Replacements in a Nanobody Against a FeoA Family Protein

The target was a FeoA family protein from Bacteroidota, possibly one domain of it: MKLSQLNKGEQGIIKEFTDLEMSVKLMEMGCLPGEVIKVERIAPLGCPIAVSISGYQLSLRVQEASTIELI

The starting binder, and so the first reference, was this nanobody, with each chain numbered sequentially: QVQLVETGGGLVQAGGSLRLSCAASGNSISDYWMGWFRQAPGKQRELVAAITPVGRPLYADSVKGRFTISRDNTKGSVYLQMNSLKPEDTAVYYCAANRIGGGREPEMYWGRGTQVTVSS

A model of the two together, with the target as the first chain:
């Protein structure tokens, strides 16, 4: 299951990344394996996606969210 | 500012065990996500195990059941117990730390690495 497939209010545990170069960026931004990530909002056009991780909020493009595998 | 130093690497026969330690200094690690990564020659760095600030572990499929990550926030240390080692576990192992929240931007810190070599 990919993060980009979740609806508002849904959450998952980050398992791994499908794109190694993107994973470096995502982990630097706080998308860390083992952490719970929750979709807080999805912009009207479907992008960006606002998420929270341990109370920290960030916005992801759908392309970025599509590289995050959830447990 | 967190500085990470890995110890415990070395040469071991297949089927053997090693325990890696990562000593953190410069700040408490109680709020930090901690991880172990490894990189073999000619391969990309990969996550081996992670442990969240609240103690939830996560393992790569290739090491599940053989490796155990743990943390001791009082000592500022993270450990990787590696059992039933295989030649394919041969790599440089890196400790990593990241802190989320607290009104600060996340920042990833890396150790210098420790070599693990598993001979057949």
């Amino acid at each position: 299951m990919k993060l980009s497939q979740l609806n508002k209010g849904e959450q998952g545990i980050i398992k791994e990344f499908t794109d190694l170069e993107m994973s470096v960026k995502l982990m630097e931004m706080g998308c860390l394996p083992g952490e719970v990530i929750k979709v807080e909002r999805i912009a009207p056009l479907g992008c960006p996606i606002a998420v929270s991780i341990s109370g920290y909020q960030l916005s992801l493009r759908v392309q970025e969210a599509s590289t995050i595998e959830l447990i | 500012q967190v500085q990470l130093v890995e110890t415990g690497g070395g040469l071991v026969q297949a089927g053997g065990s090693l325990r890696l330690s990562c000593a953190a200094s410069g700040n408490s690690i109680s709020d930090y996500w901690m991880g172990w990564f490894r990189q073999a020659p000619g391969k990309q760095r990969e996550l081996v195990a992670a442990i969240t600030p609240v103690g939830r572990p996560l393992y790569a499929d290739s090491v599940k059941g053989r490796f155990t990550i743990s943390r001791d926030n009082t000592k500022g240390s993270v450990y990787l117990q590696m059992n039933s080692l295989k030649p394919e576990d041969t790599a440089v192992y890196y400790c990593a730390a990241n802190r989320i929240g607290g009104g600060r931007e996340p920042e990833m810190y890396w150790g210098r690495g420790t070599q693990v070599t598993v001979s057949s």

Every structure and every binding outcome in this talk was computed by a model; none was measured.

1. The first mutant carried L58→Y in CDR2 with N98→T and R104→S in CDR3. Annotation for this trio: strongly affinity-reducing, as predicted. In the reference, the binder's L58 lay against P33 and G34 of the target, and Y58 kept only P33. N98 had touched L32 and hydrogen-bonded through its side chain to the backbone of M27; T98 kept L32 but not the hydrogen bond. Position 104 grazed Y56 before and after. Elsewhere, the binder's P106 lost M29 and G30, which may have contributed. The three replacements came together, so none can be blamed alone. The reference stayed as it was.

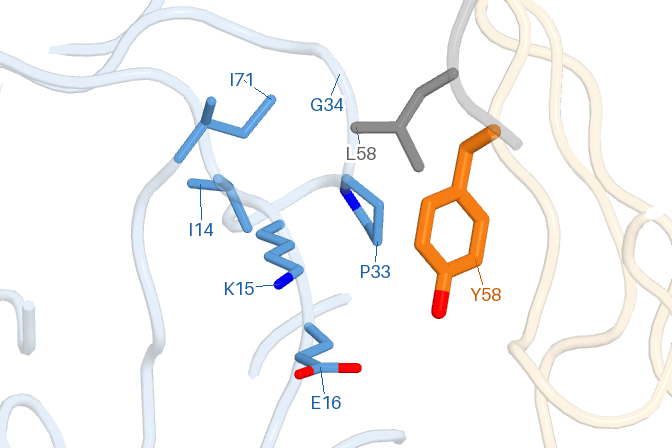
Close-up of L58→Y, with the old side chain in gray, the new one in orange and target residues, including K15, E16, P33 and G34, in blue. Only one of the repeated predictions is pictured each time, with dashes for its possible hydrogen bonds; the text counts only contacts that most of the models share.

2. Next came A50→L and T52→S in CDR2, with N98→L in CDR3. The short version for this mutant: likely much worse binding, by the model's estimate. In the reference, A50 only grazed P33, T52 rested on G34 and E35, and N98 contacted L32 and held the backbone of M27. For the mutant, the model could not settle on a reliable placement, so there were no new contacts to compare. Leucine cannot make the side-chain hydrogen bond that asparagine made, which is one possible factor among three changes. The reference was kept.

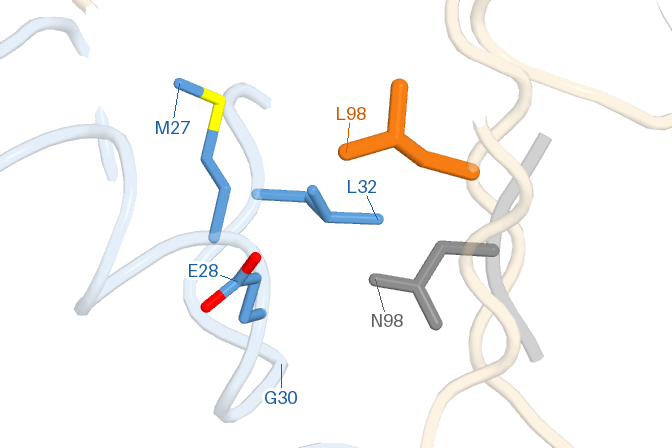
Close-up of N98→L, with target residues M27, E28, G30 and L32.

3. The third mutant combined A50→S and L58→Y in CDR2 with E107→P in CDR3. Predicted binding by this variant trailed that of the reference, by a clear margin. S50 grazed P33 just as A50 had. Y58 gave up G34 but reached K15 and E16 while keeping P33. P107 lost the slight contact that E107 had with E28, and the neighboring P106 again let go of M29 and G30. The larger tyrosine did find new neighbors, but they apparently did not make up for what was lost in CDR3. The reference did not change.

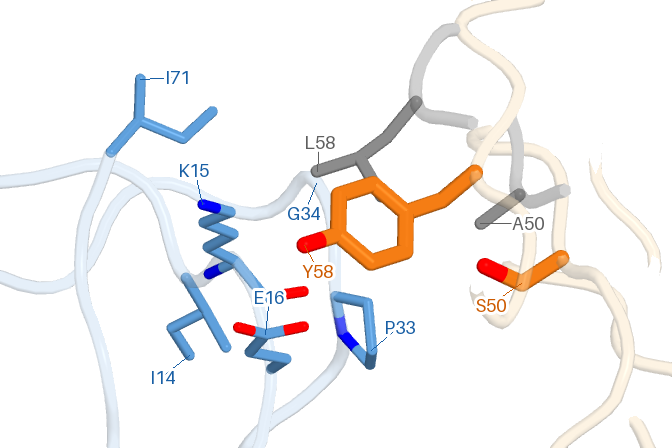
Close-up of L58→Y and A50→S, with target residues including K15, E16, P33 and G34.

4. Here two adjacent CDR3 residues were exchanged, P106→L and E107→D. Set against the reference, this mutant was predicted to be inferior in its binding to the target, again clearly. P106 had been lodged against M29, G30 and Y56; L106 merely brushed E28. D107 sat near E28, which has the same negative charge. The binder's I100 lost G30 and I53, while its D61 gained a salt bridge with K15. The new salt bridge probably did not repay the lost nonpolar contacts, though the two replacements cannot be separated. The reference stood.

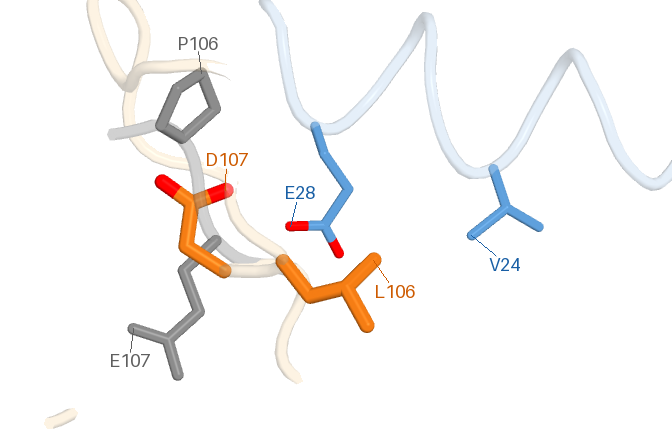
Close-up of P106→L and E107→D, with the old binder laid onto the new pose and target residues V24 and E28.

5. The fifth mutant paired W33→F in CDR1 with R56→M in CDR2. Together they seemed to diminish predicted affinity severely. W33 had lain across L32, P33 and E35 and hydrogen-bonded to the backbone of P33, while R56 had hydrogen-bonded to the backbone of G34. The model found no dependable pose for the mutant. Phenylalanine keeps an aromatic ring, but neither it nor methionine is suited to replacing those side-chain hydrogen bonds, and that may be the reason. The reference was unchanged.

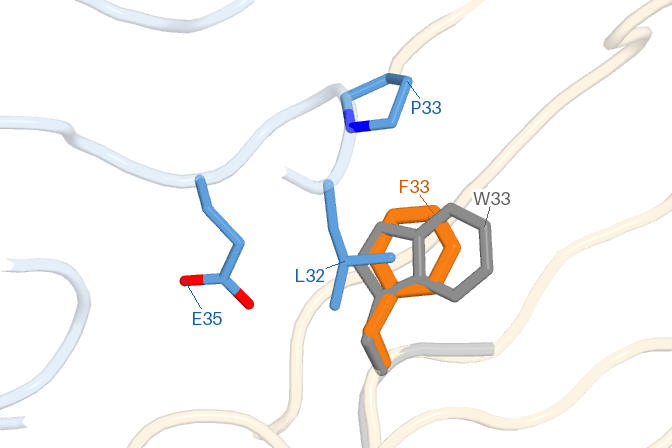
Close-up of W33→F, with the variant laid onto the earlier design's pose and target residues L32, P33 and E35.

6. W33→P in CDR1 was then combined with N98→S and E105→Y in CDR3. Annotation for this mutant: predicted to be strongly affinity-reducing. The reference had W33 on L32, P33 and E35 with its hydrogen bond to P33, N98 on L32 with a hydrogen bond to M27, and E105 just touching Y56. None of this could be traced in the mutant, whose placement was too uncertain to read. Proline lacks the broad aromatic surface of tryptophan, a likely part of the problem, but the other two changes may have mattered as well. The reference carried on.

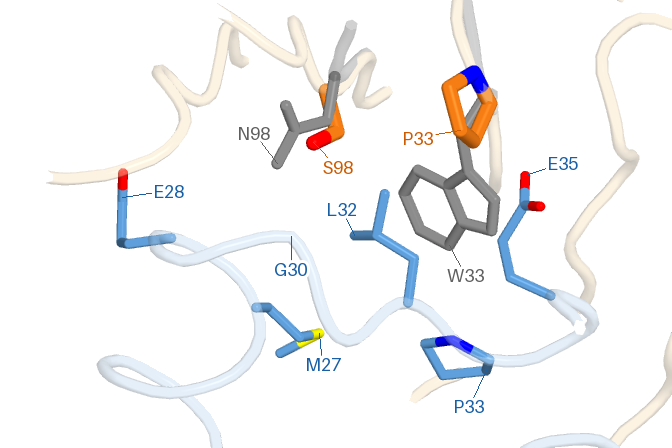
Close-up of W33→P and N98→S, with the variant laid onto the earlier design's pose and target residues including M27, L32, P33 and E35.

7. This mutant had a single replacement, W33→K in CDR1. The short version: likely far worse binding, according to the prediction. With nothing else altered, the result belongs to position 33. Tryptophan's contacts with L32, P33 and E35, and its hydrogen bond to the backbone of P33, had no identifiable successor, because the model gave no trustworthy pose. Lysine is charged and has no aromatic ring, so it was probably a poor substitute against L32 and P33. The reference remained in place.

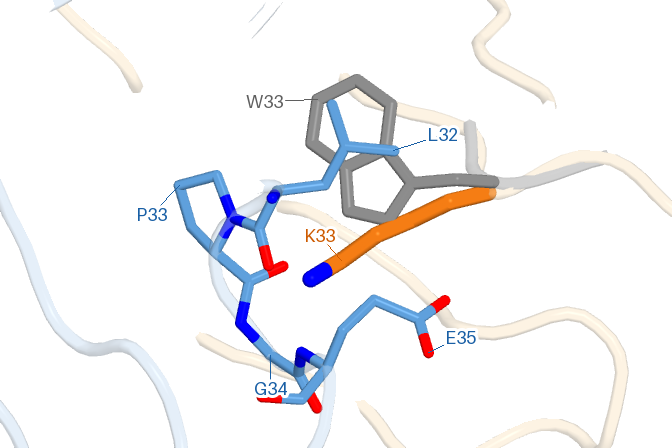
Close-up of W33→K, with the variant laid onto the earlier design's pose and target residues L32, P33, G34 and E35.

8. L58→V in CDR2 was tried with I100→L in CDR3. Predicted binding by this mutant surpassed that of the reference, by a clear margin. V58 kept P33 and dropped G34. L100 kept L32 and picked up E35, but gave up the contacts I100 had made with G30 and I53. The binder's R56 now also rested on G34. Contacts were traded more than added, so they do not fully explain the gain, though both positions did stay nonpolar. Both replacements were carried forward into the new reference.

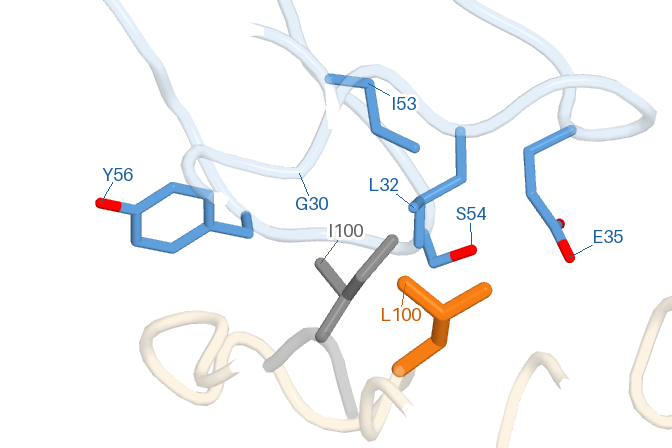
Close-up of I100→L, with target residues including G30, L32, E35 and I53.

9. On that new reference, R56→K in CDR2 was joined by G102→F in CDR3. Set against the reference, the mutant was predicted to be greatly inferior. R56 had been hydrogen-bonding to the backbone of G34 and resting on that residue, and G102 had only skimmed S54. No reliable pose emerged for the mutant. Lysine keeps the positive charge, so charge alone may not be enough at position 56; equally, a bulky phenylalanine in place of glycine could have been the trouble. The pair leaves that open. The reference was retained.

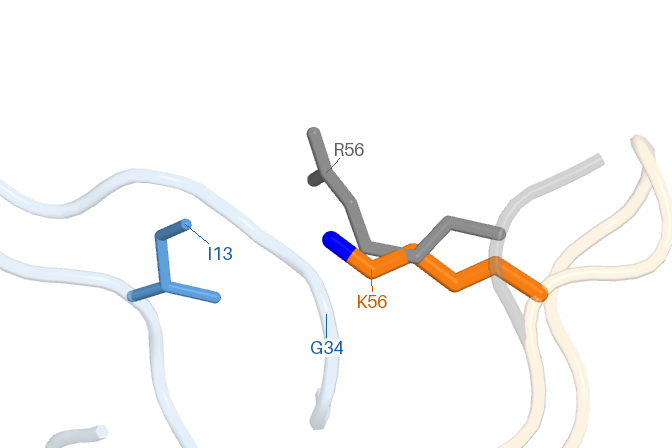
Close-up of R56→K, with target residues I13 and G34.

10. The tenth mutant held R56→Q in CDR2 with R104→M and M108→H in CDR3. This set seemed to diminish affinity heavily in the prediction. R56 had its hydrogen bond and contact at G34, R104 touched Y56 lightly, and M108 lay against M27 and E28. The mutant could not be placed with any certainty. Histidine is more polar than methionine and may suit M27 less well, but three simultaneous changes give no clean assignment. The reference did not move.

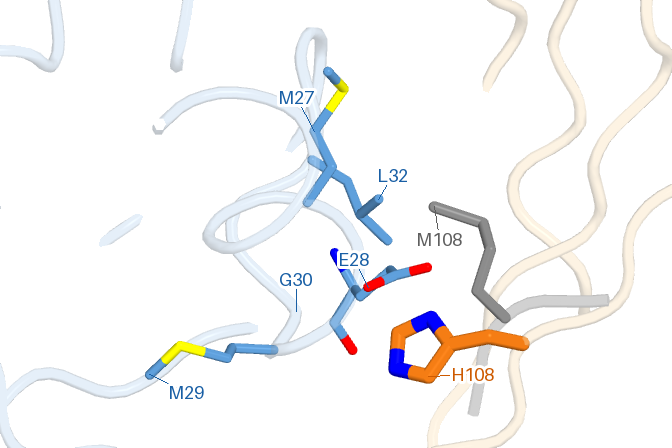
Close-up of M108→H, with the variant laid onto the earlier design's pose and target residues including M27, E28 and L32.

11. One replacement was made here, G102→N in CDR3. Annotation: affinity-enhancing, plainly so in the model's ranking. G102 had barely met S54; N102 formed a hydrogen bond with it, backbone to backbone. The binder's L100 also gained contact with I53. The improvement may reflect that added hydrogen bond, which came from the backbone at 102 and not from the asparagine side chain. N102 joined V58 and L100 in the reference.

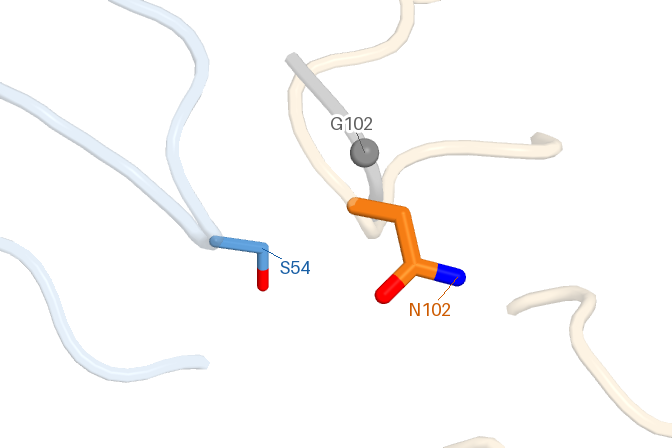
Close-up of G102→N, with target residue S54.

12. W33→K in CDR1, T52→H in CDR2 and M108→W in CDR3 were made together. The short version for this mutant: likely much worse binding, as computed. In the reference, W33 covered L32 and P33 and hydrogen-bonded to the backbone of P33, T52 sat on G34 and E35, and M108 met M27 and E28. The mutant's pose was too unsure to show what replaced them. Lysine at 33 had already done badly by itself on an earlier reference, so it probably weighed here too; the shares of the other two are unknown. The reference was left alone.

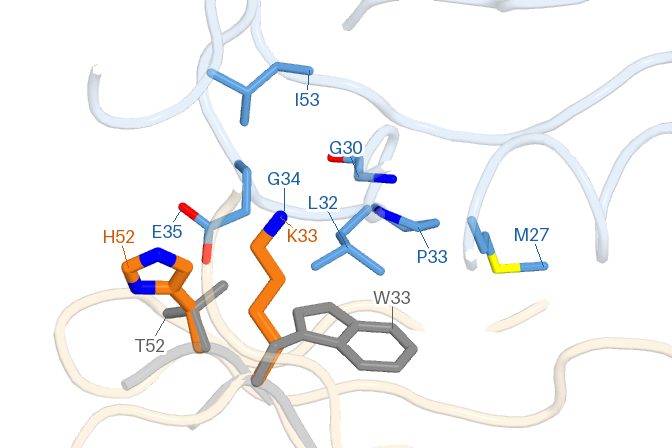
Close-up of W33→K and T52→H, with the variant laid onto the earlier design's pose and target residues including L32, P33, G34 and E35.

13. N98→L returned, this time as the only replacement. Predicted binding by the mutant trailed that of the reference, and by a wide margin. In this reference, N98 touched L32. Leucine might be expected to suit a nonpolar neighbor like that, yet the model produced no firm pose, and the contacts do not explain why. The reference kept its asparagine.

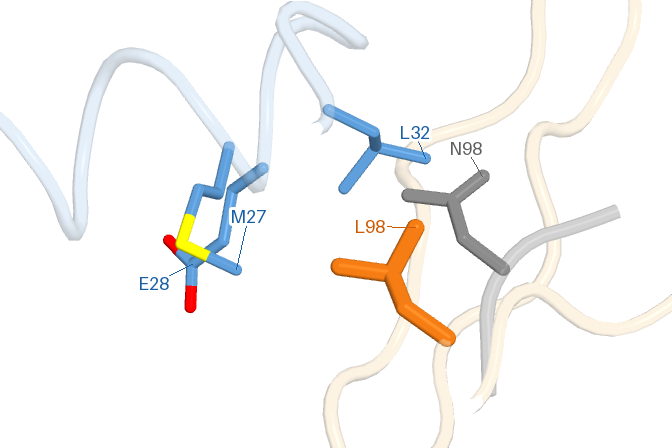
Close-up of N98→L in the single mutant, with target residues M27, E28 and L32.

14. The same N98→L was now accompanied by G101→E and N102→A, all in CDR3. Set against the reference, this mutant was predicted to be clearly superior. L98 lay against both E28 and L32, where N98 had met only L32. E101 skimmed Y56 instead of S54, and A102 lightly touched G55 and Y56. There were losses: the backbone hydrogen bonds from 102 and 103 to S54, E105's contact with Y56 and P106's with G30. The wider reach of L98 may have helped, but leucine had failed alone, so its success appears to depend on one or both companions. All three replacements were carried forward.

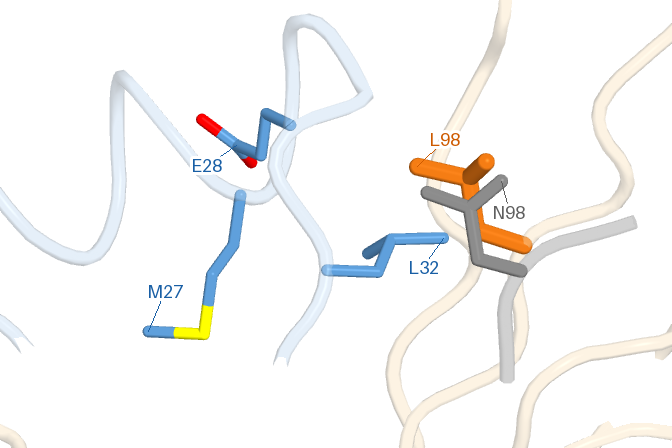
Close-up of N98→L in the triple mutant, with target residues M27, E28 and L32.

15. V58→A in CDR2 was combined with P106→K in CDR3. The pair seemed to diminish predicted affinity by a large amount. V58 had rested on P33, and P106 on M29 and Y56. The model offered no secure pose for the mutant. Alanine presents less nonpolar surface than valine, and lysine puts a charge where proline had met M29; either could have contributed. The reference stayed.

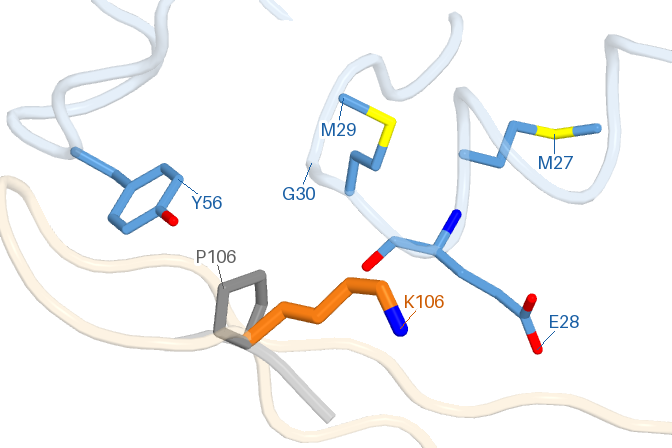
Close-up of P106→K, with the variant laid onto the earlier design's pose and target residues including M29, G30 and Y56.

16. P106→V was tested alone. Annotation for this mutant: strongly affinity-reducing, by prediction. V106 lost M29 and Y56 and only grazed E28. The binder's R56 gained I13, and D61 formed a salt bridge with K15, but Q44 lost E21, L47 lost M27 and L98 lost E28. Valine is nonpolar too, so polarity cannot be the explanation; the lost contacts probably were. The reference held.

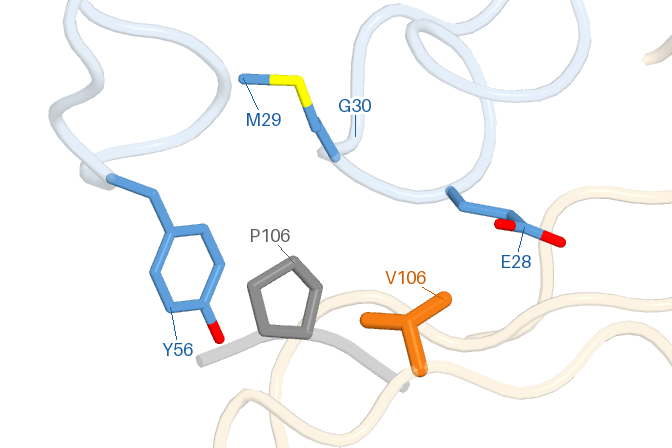
Close-up of P106→V, with target residues E28, M29, G30 and Y56.

17. T52→I in CDR2 came with P106→Y in CDR3. The short version: likely far worse binding, in the model's view. T52 had rested on G34 and E35, and P106 on M29 and Y56; neither replacement could be given a dependable position. Tyrosine is much larger than proline and may not have fitted the same place, but isoleucine at 52 could share the blame. The reference was not replaced.

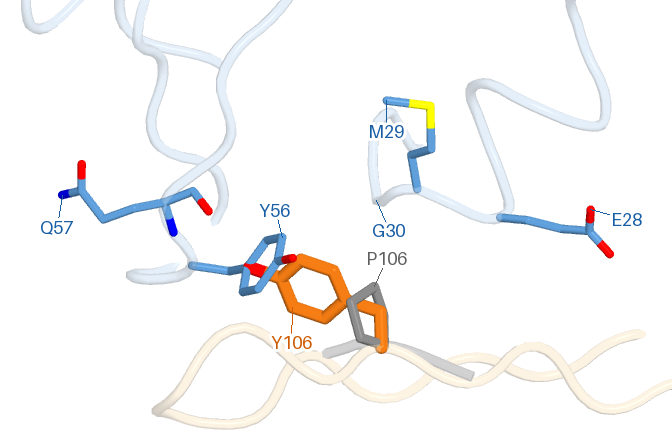
Close-up of P106→Y, with the variant laid onto the earlier design's pose and target residues including M29, G30 and Y56.

The best design overall was therefore the mutant from the fourteenth paragraph, predicted to bind far better than the starting nanobody. It carried L58→V, N98→L, I100→L, G101→E and G102→A: QVQLVETGGGLVQAGGSLRLSCAASGNSISDYWMGWFRQAPGKQRELVAAITPVGRPVYADSVKGRFTISRDNTKGSVYLQMNSLKPEDTAVYYCAALRLEAGREPEMYWGRGTQVTVSS

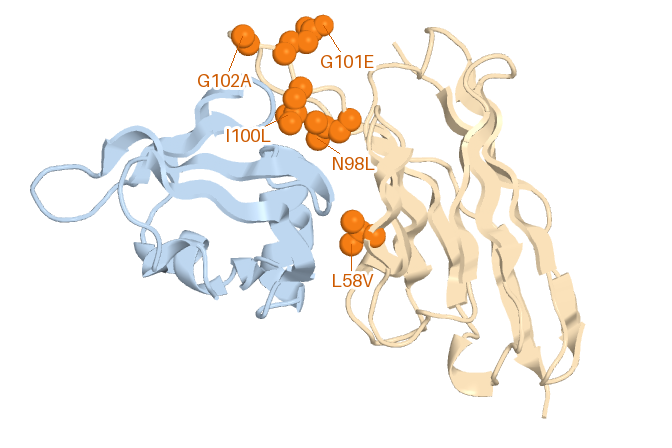
The whole final complex, with the target in pale blue, the binder in pale orange and the side chains that differ from the start shown as orange spheres.

So what did this target want from a binder, as far as the predictions go? They favored tryptophan at 33, against L32 and P33 and hydrogen-bonded to the backbone of P33. Lysine failed there alone, and phenylalanine and proline failed in combinations. They favored proline at 106, against M29 and Y56: valine failed alone, and leucine, lysine and tyrosine failed in company.

Position 58, facing P33, did best with a modest nonpolar side chain. Valine was in a winning pair, while tyrosine and alanine appeared only in losing sets. Leucine at 100 suited the nonpolar ground around L32 and I53, though it arrived together with V58. Keeping R56 at G34, T52 at G34 and E35, and M108 at M27 and E28 looks prudent, since every mutant that changed them lost; but each of those changes had company, so the evidence is indirect.

The rest of CDR3 calls for more care. Leucine at 98 reached E28 and L32 in the best design, yet failed without E101 and A102, so these are best treated as a set. Position 102 accepted asparagine alone and alanine within that set, while phenylalanine appeared only in a losing pair. The predictions advise against a charge at 33, against giving up proline at 106, and against judging a CDR3 residue apart from its neighbors.